The starting design is an antibody Fv that sits across a few strands and a neighbouring helix of its target, a lipoate--protein ligase from the TACK group (possibly just one domain of it).

Target sequence: MIGSVDVVQSGSALYKAKKGLIKIKLEVDEGRIKDLRIEGDFFFYPEDRLWDLEKNLVGCKVEVEELTQRIAEFYKSNDISSPGVKPEDFAKAIILAAKSVAV

Starting design: VH: QITLKESGPTLVKPTQTLTLTCTFSGFSLSTSVVDISWIRQPPGKALEWLALIRDGGSKKNNPSLKSRLTVTKDTSKNQVVLTMTNMDPVDTATYYCARARFRPDFDYWGQGTLVTVSS VL: DIQMTQSPSSLSTSVGDRVTITCRASQGIKYFLAWYQQKPGKAPKLLIYEISKLQSGVASRFSGSGSGTDFTFTISSLQPEDVATYFCQQSFSGTITFGQGTKLEIK

A model of the two together, with the target as the first chain:
Amino acid sequence: MIGSVDVVQSGSALYKAKKGLIKIKLEVDEGRIKDLRIEGDFFFYPEDRLWDLEKNLVGCKVEVEELTQRIAEFYKSNDISSPGVKPEDFAKAIILAAKSVAV
Amino acid sequence: QITLKESGPTLVKPTQTLTLTCTFSGFSLSTSVVDISWIRQPPGKALEWLALIRDGGSKKNNPSLKSRLTVTKDTSKNQVVLTMTNMDPVDTATYYCARARFRPDFDYWGQGTLVTVSS
Amino acid sequence: DIQMTQSPSSLSTSVGDRVTITCRASQGIKYFLAWYQQKPGKAPKLLIYEISKLQSGVASRFSGSGSGTDFTFTISSLQPEDVATYFCQQSFSGTITFGQGTKLEIK
Repeated sequence: MIGSVDVVQSGSALYKAKKGLIKIKLEVDEGRIKDLRIEGDFFFYPEDRLWDLEKNLVGCKVEVEELTQRIAEFYKSNDISSPGVKPEDFAKAIILAAKSVAV
Repeated sequence: QITLKESGPTLVKPTQTLTLTCTFSGFSLSTSVVDISWIRQPPGKALEWLALIRDGGSKKNNPSLKSRLTVTKDTSKNQVVLTMTNMDPVDTATYYCARARFRPDFDYWGQGTLVTVSS
Repeated sequence: DIQMTQSPSSLSTSVGDRVTITCRASQGIKYFLAWYQQKPGKAPKLLIYEISKLQSGVASRFSGSGSGTDFTFTISSLQPEDVATYFCQQSFSGTITFGQGTKLEIK
């Protein structure tokens, strides 16, 4: 049984922030993030919290406002510092990746 | 058809550096979106995750082992290499490499290689 | 790190019996929970991922359930070939950690 493959769509994107490049790999299930990978070349401290951000966003609707709010809350709760990259940059990168999902 | 195989020394003296290689067949590191992890198991004990390297090259080591671990990937040789410094008898274990796709659910494992650390 | 605690550490039961093994996480791990089977001298084999999803090629007598911090692995009718050690694993935050294992034997 490979249950999630039949309904899961994947997409990817590159997004240029003010001081960095965000790479997104995304799997979407019924309009929500199933799995998410955030990579790229940007400043993000603490660095090990980036993977936690990925897991935090699982289940979130693929909508720019909800994503931006969820990421901003994560920033506050974890004292994230990312000069030149804002929560909305990740949200926009995720939306861009979602638009590339194969039909 | 997918296989992973660990290779390297089976006997190491205390303070020496262990180098293990995982070689893959049935899939390609250059074209597959897979993560590779090293996991060990002391005789009769629980599995302990060591390190993971993603398809894009980002990595994470088990913080309890700090800077003793280095993981590198050579896509041209279809290999991942673990280096572990300052070996001690407590590091005696079977060392596995394992594959995960998007999540660290390890769907394929190597057969494992027992590394004994003794003087 | 998230600690994974399994119960029981061992059990011995009869062919055809229902087997239940539990796993508790020290904090919530969403769906990032997997179960593995390991026979002596062999590498672990993935049985269940995402709490309750059966890995391809795994018998339907194996199942998983739970949420939050408390998870259960079940063998509905124990078979002789199920003699093994079973481990849970979390991959939610920071690191990957395994339970200490449950050794299953047949009487």

Numbering runs sequentially along each chain, without an antibody numbering scheme. On the strands, heavy-chain F102 lies against target K25, E27, D35 and L36, while heavy-chain D35, R54 and D55 surround target R37. On the helix, the heavy chain covers W51, and light-chain F32 and F92 rest against K55. All structures and outcomes here are computed predictions, and none has been confirmed by experiment.

Problem: The first round combines heavy-chain R54->E, S58->A and F102->W. R54 touches target R37 and W51 and pairs with E54, S58 grazes E39 and W51, and F102 spans the strands. What happens?

Solution: The predicted loss is large, and the starting design stays. The variant has no reliable pose to inspect. A glutamate facing target E54 could be repelled, but the bulkier tryptophan may also matter.

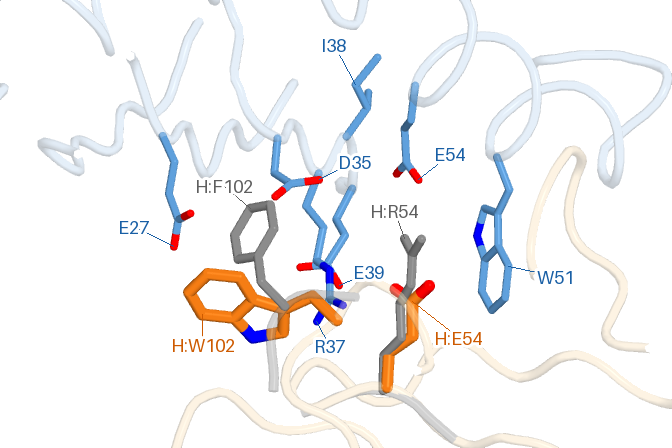
Heavy-chain F102->W and R54->E are overlaid on the earlier pose near target D35, R37, W51 and E54, with old side chains gray, new ones orange and target residues blue. Throughout, dashed lines are the polar contacts of just the one model drawn; some don't hold up in repeat predictions, and the text doesn't count them.

Problem: Heavy-chain D55 forms salt bridges with target K25 and R37 but sits near the negative E39. Light-chain G94 only brushes target D52. What do D55->E and G94->S do?

Solution: They bring a predicted gain and are both kept. E55 pairs with K25 alone and no longer crowds E39, while S94 touches W51 and hydrogen-bonds to D52. Either reduced repulsion or the added hold on the helix could be responsible.

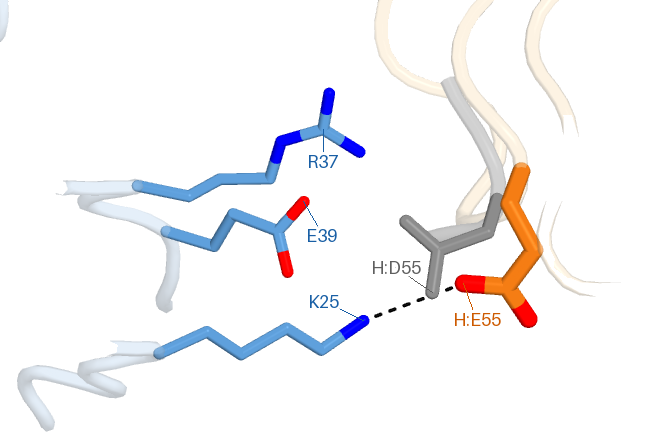
Heavy-chain D55->E is shown with target K25, R37 and E39.

Problem: Heavy-chain R101 hardly reaches target R37. What if R101->G removes its side chain?

Solution: This is expected to be a stronger binder and becomes the best design so far. G101 makes a backbone hydrogen bond to R37. Glycine may let the loop settle closer, and it removes a positive charge near that arginine.

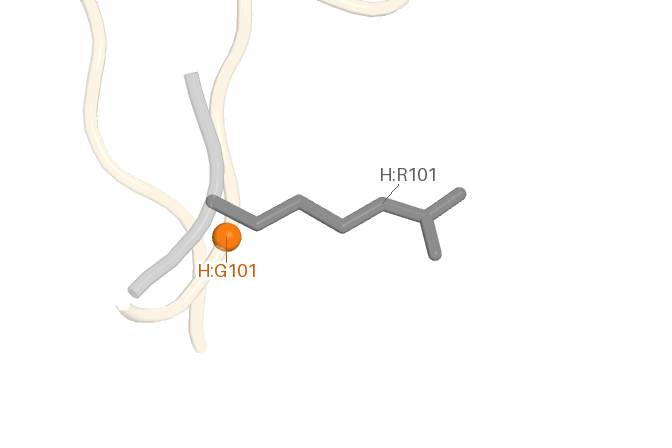
Heavy-chain R101->G is shown with no target residue close enough to draw.

Problem: Heavy-chain G56 has no lasting contact with the target. Does G56->T make a difference?

Solution: The prediction is about level, so glycine stays. T56 touches target E39 and hydrogen-bonds to it, but that bond may only repay the cost of displacing water.

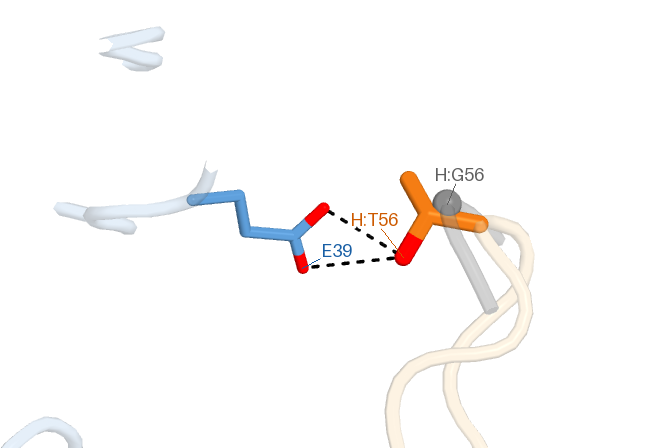
Heavy-chain G56->T is shown beside target E39.

Problem: Heavy-chain R54 lies against target R37 and W51 and pairs with E54. How does R54->K, which preserves the charge, fare?

Solution: It is expected to be a much weaker binder and is dropped. Lysine retains the salt bridge and the W51 contact, but stops packing against R37 while staying near its charge. Arginine's flat guanidinium group probably provides a fit that charge alone cannot.

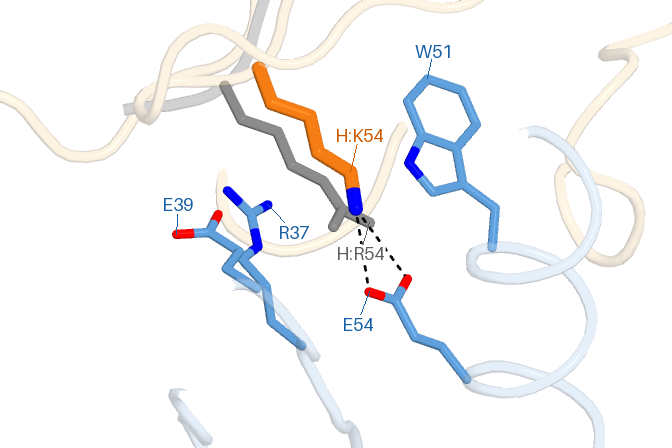
Heavy-chain R54->K is shown among target R37, E39, W51 and E54.

Problem: This round joins heavy-chain G56->S and K60->L with light-chain S94->R. G56 has no steady partner, while K60 and S94 both touch target W51. What follows?

Solution: The result is a predicted gain, and all three changes carry forward. S56 hydrogen-bonds to target E39, and L60 offers W51 a nonpolar neighbour. R94 stretches along target D48, R49, W51 and D52, forming salt bridges with both aspartates. These plausibly outweigh repulsion from R49, though no single change can take the credit.

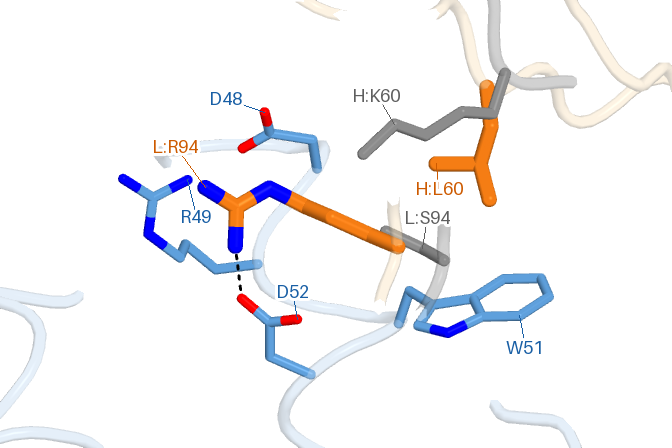
Light-chain S94->R and heavy-chain K60->L are shown with target D48, R49, W51 and D52.

Problem: Heavy-chain D35 pairs with target R37, and light-chain R94 with target D48 and D52. What comes of D35->S with R94->G?

Solution: A predicted loss leaves the best design so far in place. S35 scarcely reaches R37, and G94 offers only a backbone hydrogen bond to D52. Heavy-chain E55 picks up R37, but apparently cannot make up for the salt bridges removed at the two sites.

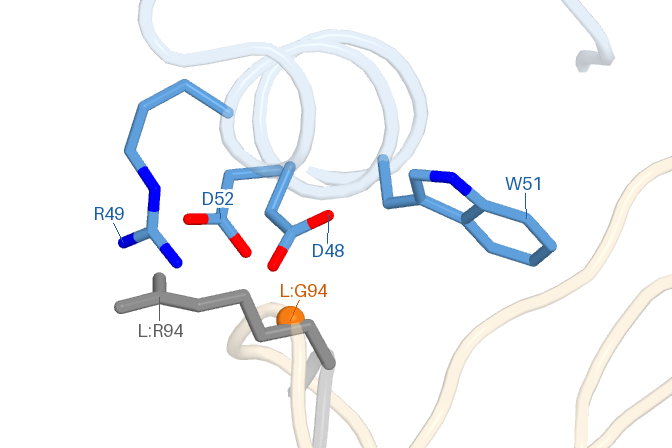
Light-chain R94->G is shown with target D48, R49, W51 and D52.

Problem: Heavy-chain S58 hydrogen-bonds to target E39. Light-chain Y31 touches target K34 and bonds to its backbone, and light-chain K53 sits near that lysine's charge. What about S58->N, Y31->N and K53->R together?

Solution: Predicted binding is essentially unchanged, and none is kept. N58 preserves the E39 bond, N31 loses steady contact, and R53 skims target D6 and D29. Less repulsion from K34 may offset the missing tyrosine.

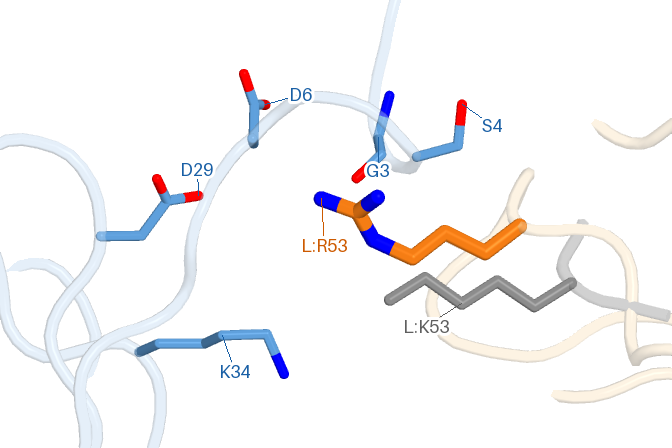
Light-chain K53->R is shown near target D6, D29 and K34.

Problem: Heavy-chain T31 has no steady partner, whereas light-chain Y31 rests on target K34. How do heavy-chain T31->D and light-chain Y31->K play out?

Solution: The variant is expected to be a weaker binder and is set aside. D31 still finds no partner. K31 keeps the backbone bond to K34, pairs with target D35 and touches V58, but its positive charge lies close to K34, which may be a cost.

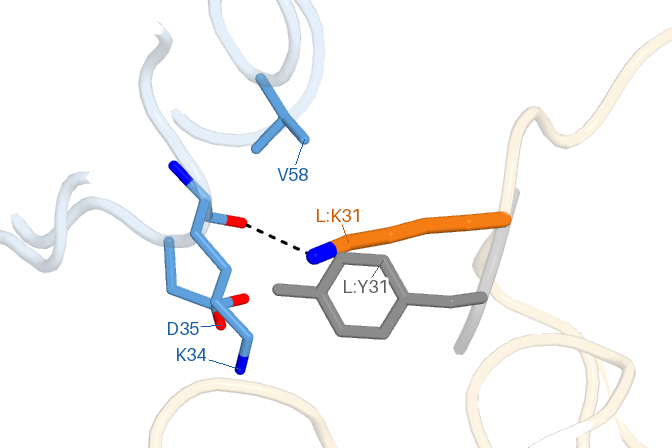
Light-chain Y31->K is shown with target K34, D35 and V58.

Problem: Light-chain I96 makes no consistent target contact. What does reshaping it through I96->L achieve?

Solution: The prediction hardly moves, so isoleucine remains. L96 just grazes target W51, probably too lightly to matter.

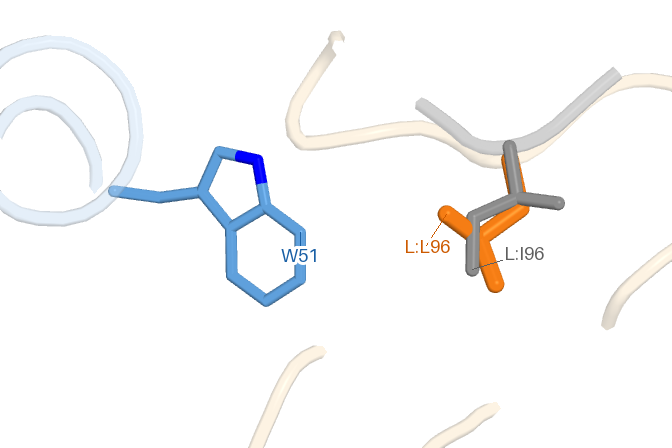
Light-chain I96->L is shown beside target W51.

Problem: Heavy-chain A100 has no steady target contact, light-chain Y31 touches target K34, and light-chain R94 bridges target D48 and D52. What is the effect of A100->Q, Y31->K and R94->S?

Solution: Together they give a predicted loss and are discarded. Q100 gains no contact, and K31 pairs with target D35 while approaching K34's charge. S94 hydrogen-bonds to target R49 and D52, perhaps a poor substitute for salt bridges, though any of the changes could contribute.

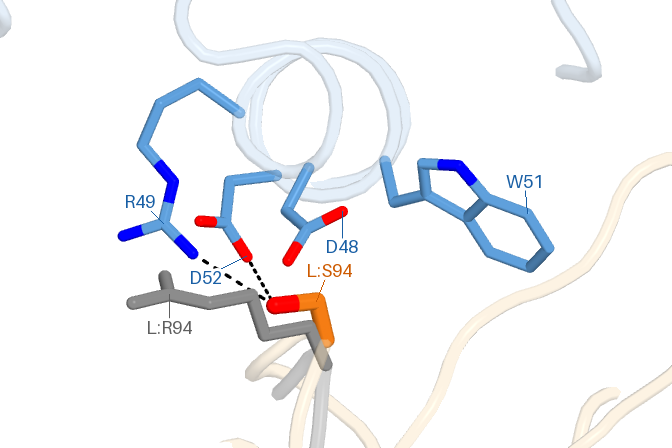
Light-chain R94->S is shown with target D48, R49, W51 and D52.

Problem: Suppose light-chain Y31->K and R94->S come with light-chain I96->L instead. Y31 meets target K34, R94 lines the helix, and I96 has no regular partner. Where does this combination land?

Solution: It is expected to bind more weakly than the best design so far, which stands. K31 again pairs with target D35 near K34. S94 and L96 both touch target W51, but that packing seems insufficient to cover the removal of the arginine and tyrosine.

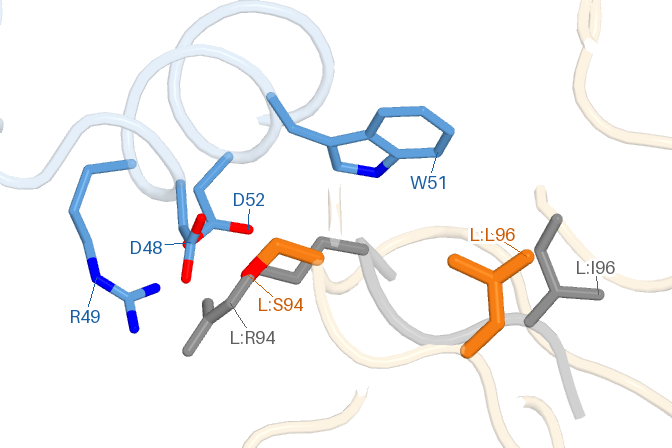
Light-chain R94->S and I96->L are shown with target D48, R49, W51 and D52.

Problem: Heavy-chain A100 does not steadily touch the target. What does A100->Q do alone?

Solution: It produces a predicted loss, so alanine stays. Q100 makes no steady contact either, yet heavy-chain R103 loses a salt bridge to target E27, and heavy-chain P104 and light-chain F92 lose contacts with W51. The larger side chain may disturb the surrounding loops.

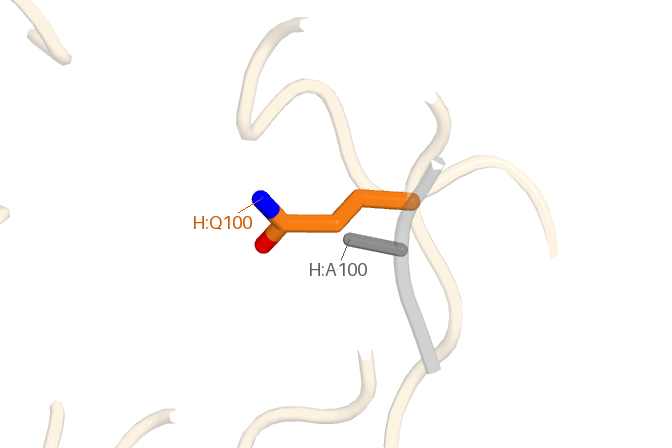
Heavy-chain A100->Q is shown with no target residue within drawing range.

Problem: Heavy-chain R54 touches target R37 and W51 and now pairs with both E39 and E54. Heavy-chain S56 bonds to E39, and heavy-chain F102 covers the strands. How do R54->T, S56->M and F102->E compare?

Solution: A large predicted loss rules them out. T54 only brushes R37, M56 touches E39 without a hydrogen bond, and E102 trades broad packing for a negative charge near target E27. Stripping two central side chains of their contacts is the likely cause, though their shares cannot be separated.

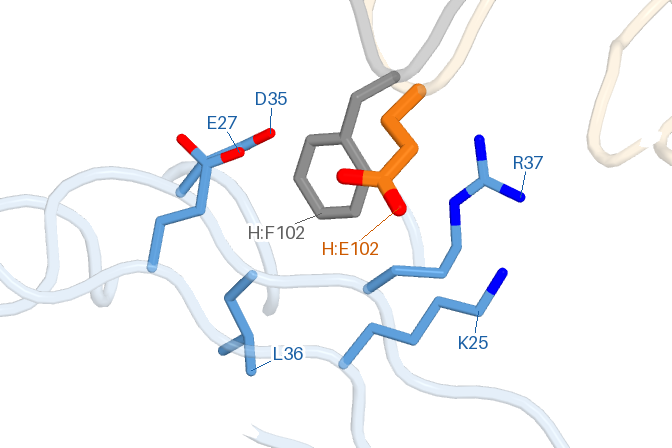
Heavy-chain F102->E is shown with target K25, E27, D35, L36 and R37.

Problem: Light-chain Y31 leans on target K34 and bonds to its backbone. What does Y31->K do by itself?

Solution: The expected result is a weaker binder, and tyrosine is retained. K31 keeps the backbone bond and gains a salt bridge to target D35, but no longer packs against K34. Light-chain F32 also loses its contact with D35, and heavy-chain R103 its bridge to target E27. Since asparagine was tolerated here alongside other changes, lysine may hurt mainly by unsettling its neighbours.

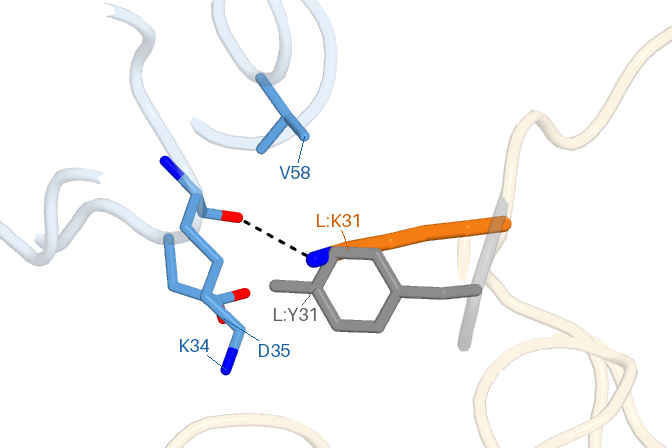
Light-chain Y31->K is shown near target K34, D35 and V58.

The overall best design comes from round six and is predicted to be a far stronger binder than the start, with a confidently modelled interface. It carries heavy-chain D55->E, G56->S, K60->L and R101->G, plus light-chain G94->R, reached by way of serine.

Final design: VH: QITLKESGPTLVKPTQTLTLTCTFSGFSLSTSVVDISWIRQPPGKALEWLALIRESGSKLNNPSLKSRLTVTKDTSKNQVVLTMTNMDPVDTATYYCARAGFRPDFDYWGQGTLVTVSS VL: DIQMTQSPSSLSTSVGDRVTITCRASQGIKYFLAWYQQKPGKAPKLLIYEISKLQSGVASRFSGSGSGTDFTFTISSLQPEDVATYFCQQSFSRTITFGQGTKLEIK

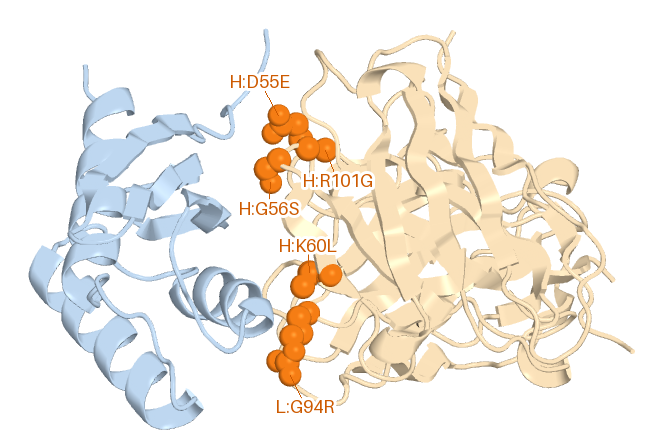
The final complex is shown with the target pale blue, the binder pale orange and side chains that differ from the start as orange spheres.

On the target's strands, the predictions favor an arginine at heavy-chain 54, fitted against target R37 and W51 and paired with E39 and E54. They also favor small residues at heavy-chain 100 and 101, next to the broadly packed ring of F102. Around this core, the best design places acids at heavy-chain 35 and 55 to meet target R37 and K25, and small hydrogen-bond donors at heavy-chain 56 and 58 to meet E39.

On the helix, the favored combination has leucine at heavy-chain 60 against target W51, aromatics at light-chain 32 and 92 against K55, and arginine at light-chain 94 reaching D48 and D52, although none of these is tested alone. The predictions argue most directly against lysine at heavy-chain 54, glutamine at heavy-chain 100, and lysine in place of light-chain Y31, even though that lysine makes a new salt bridge.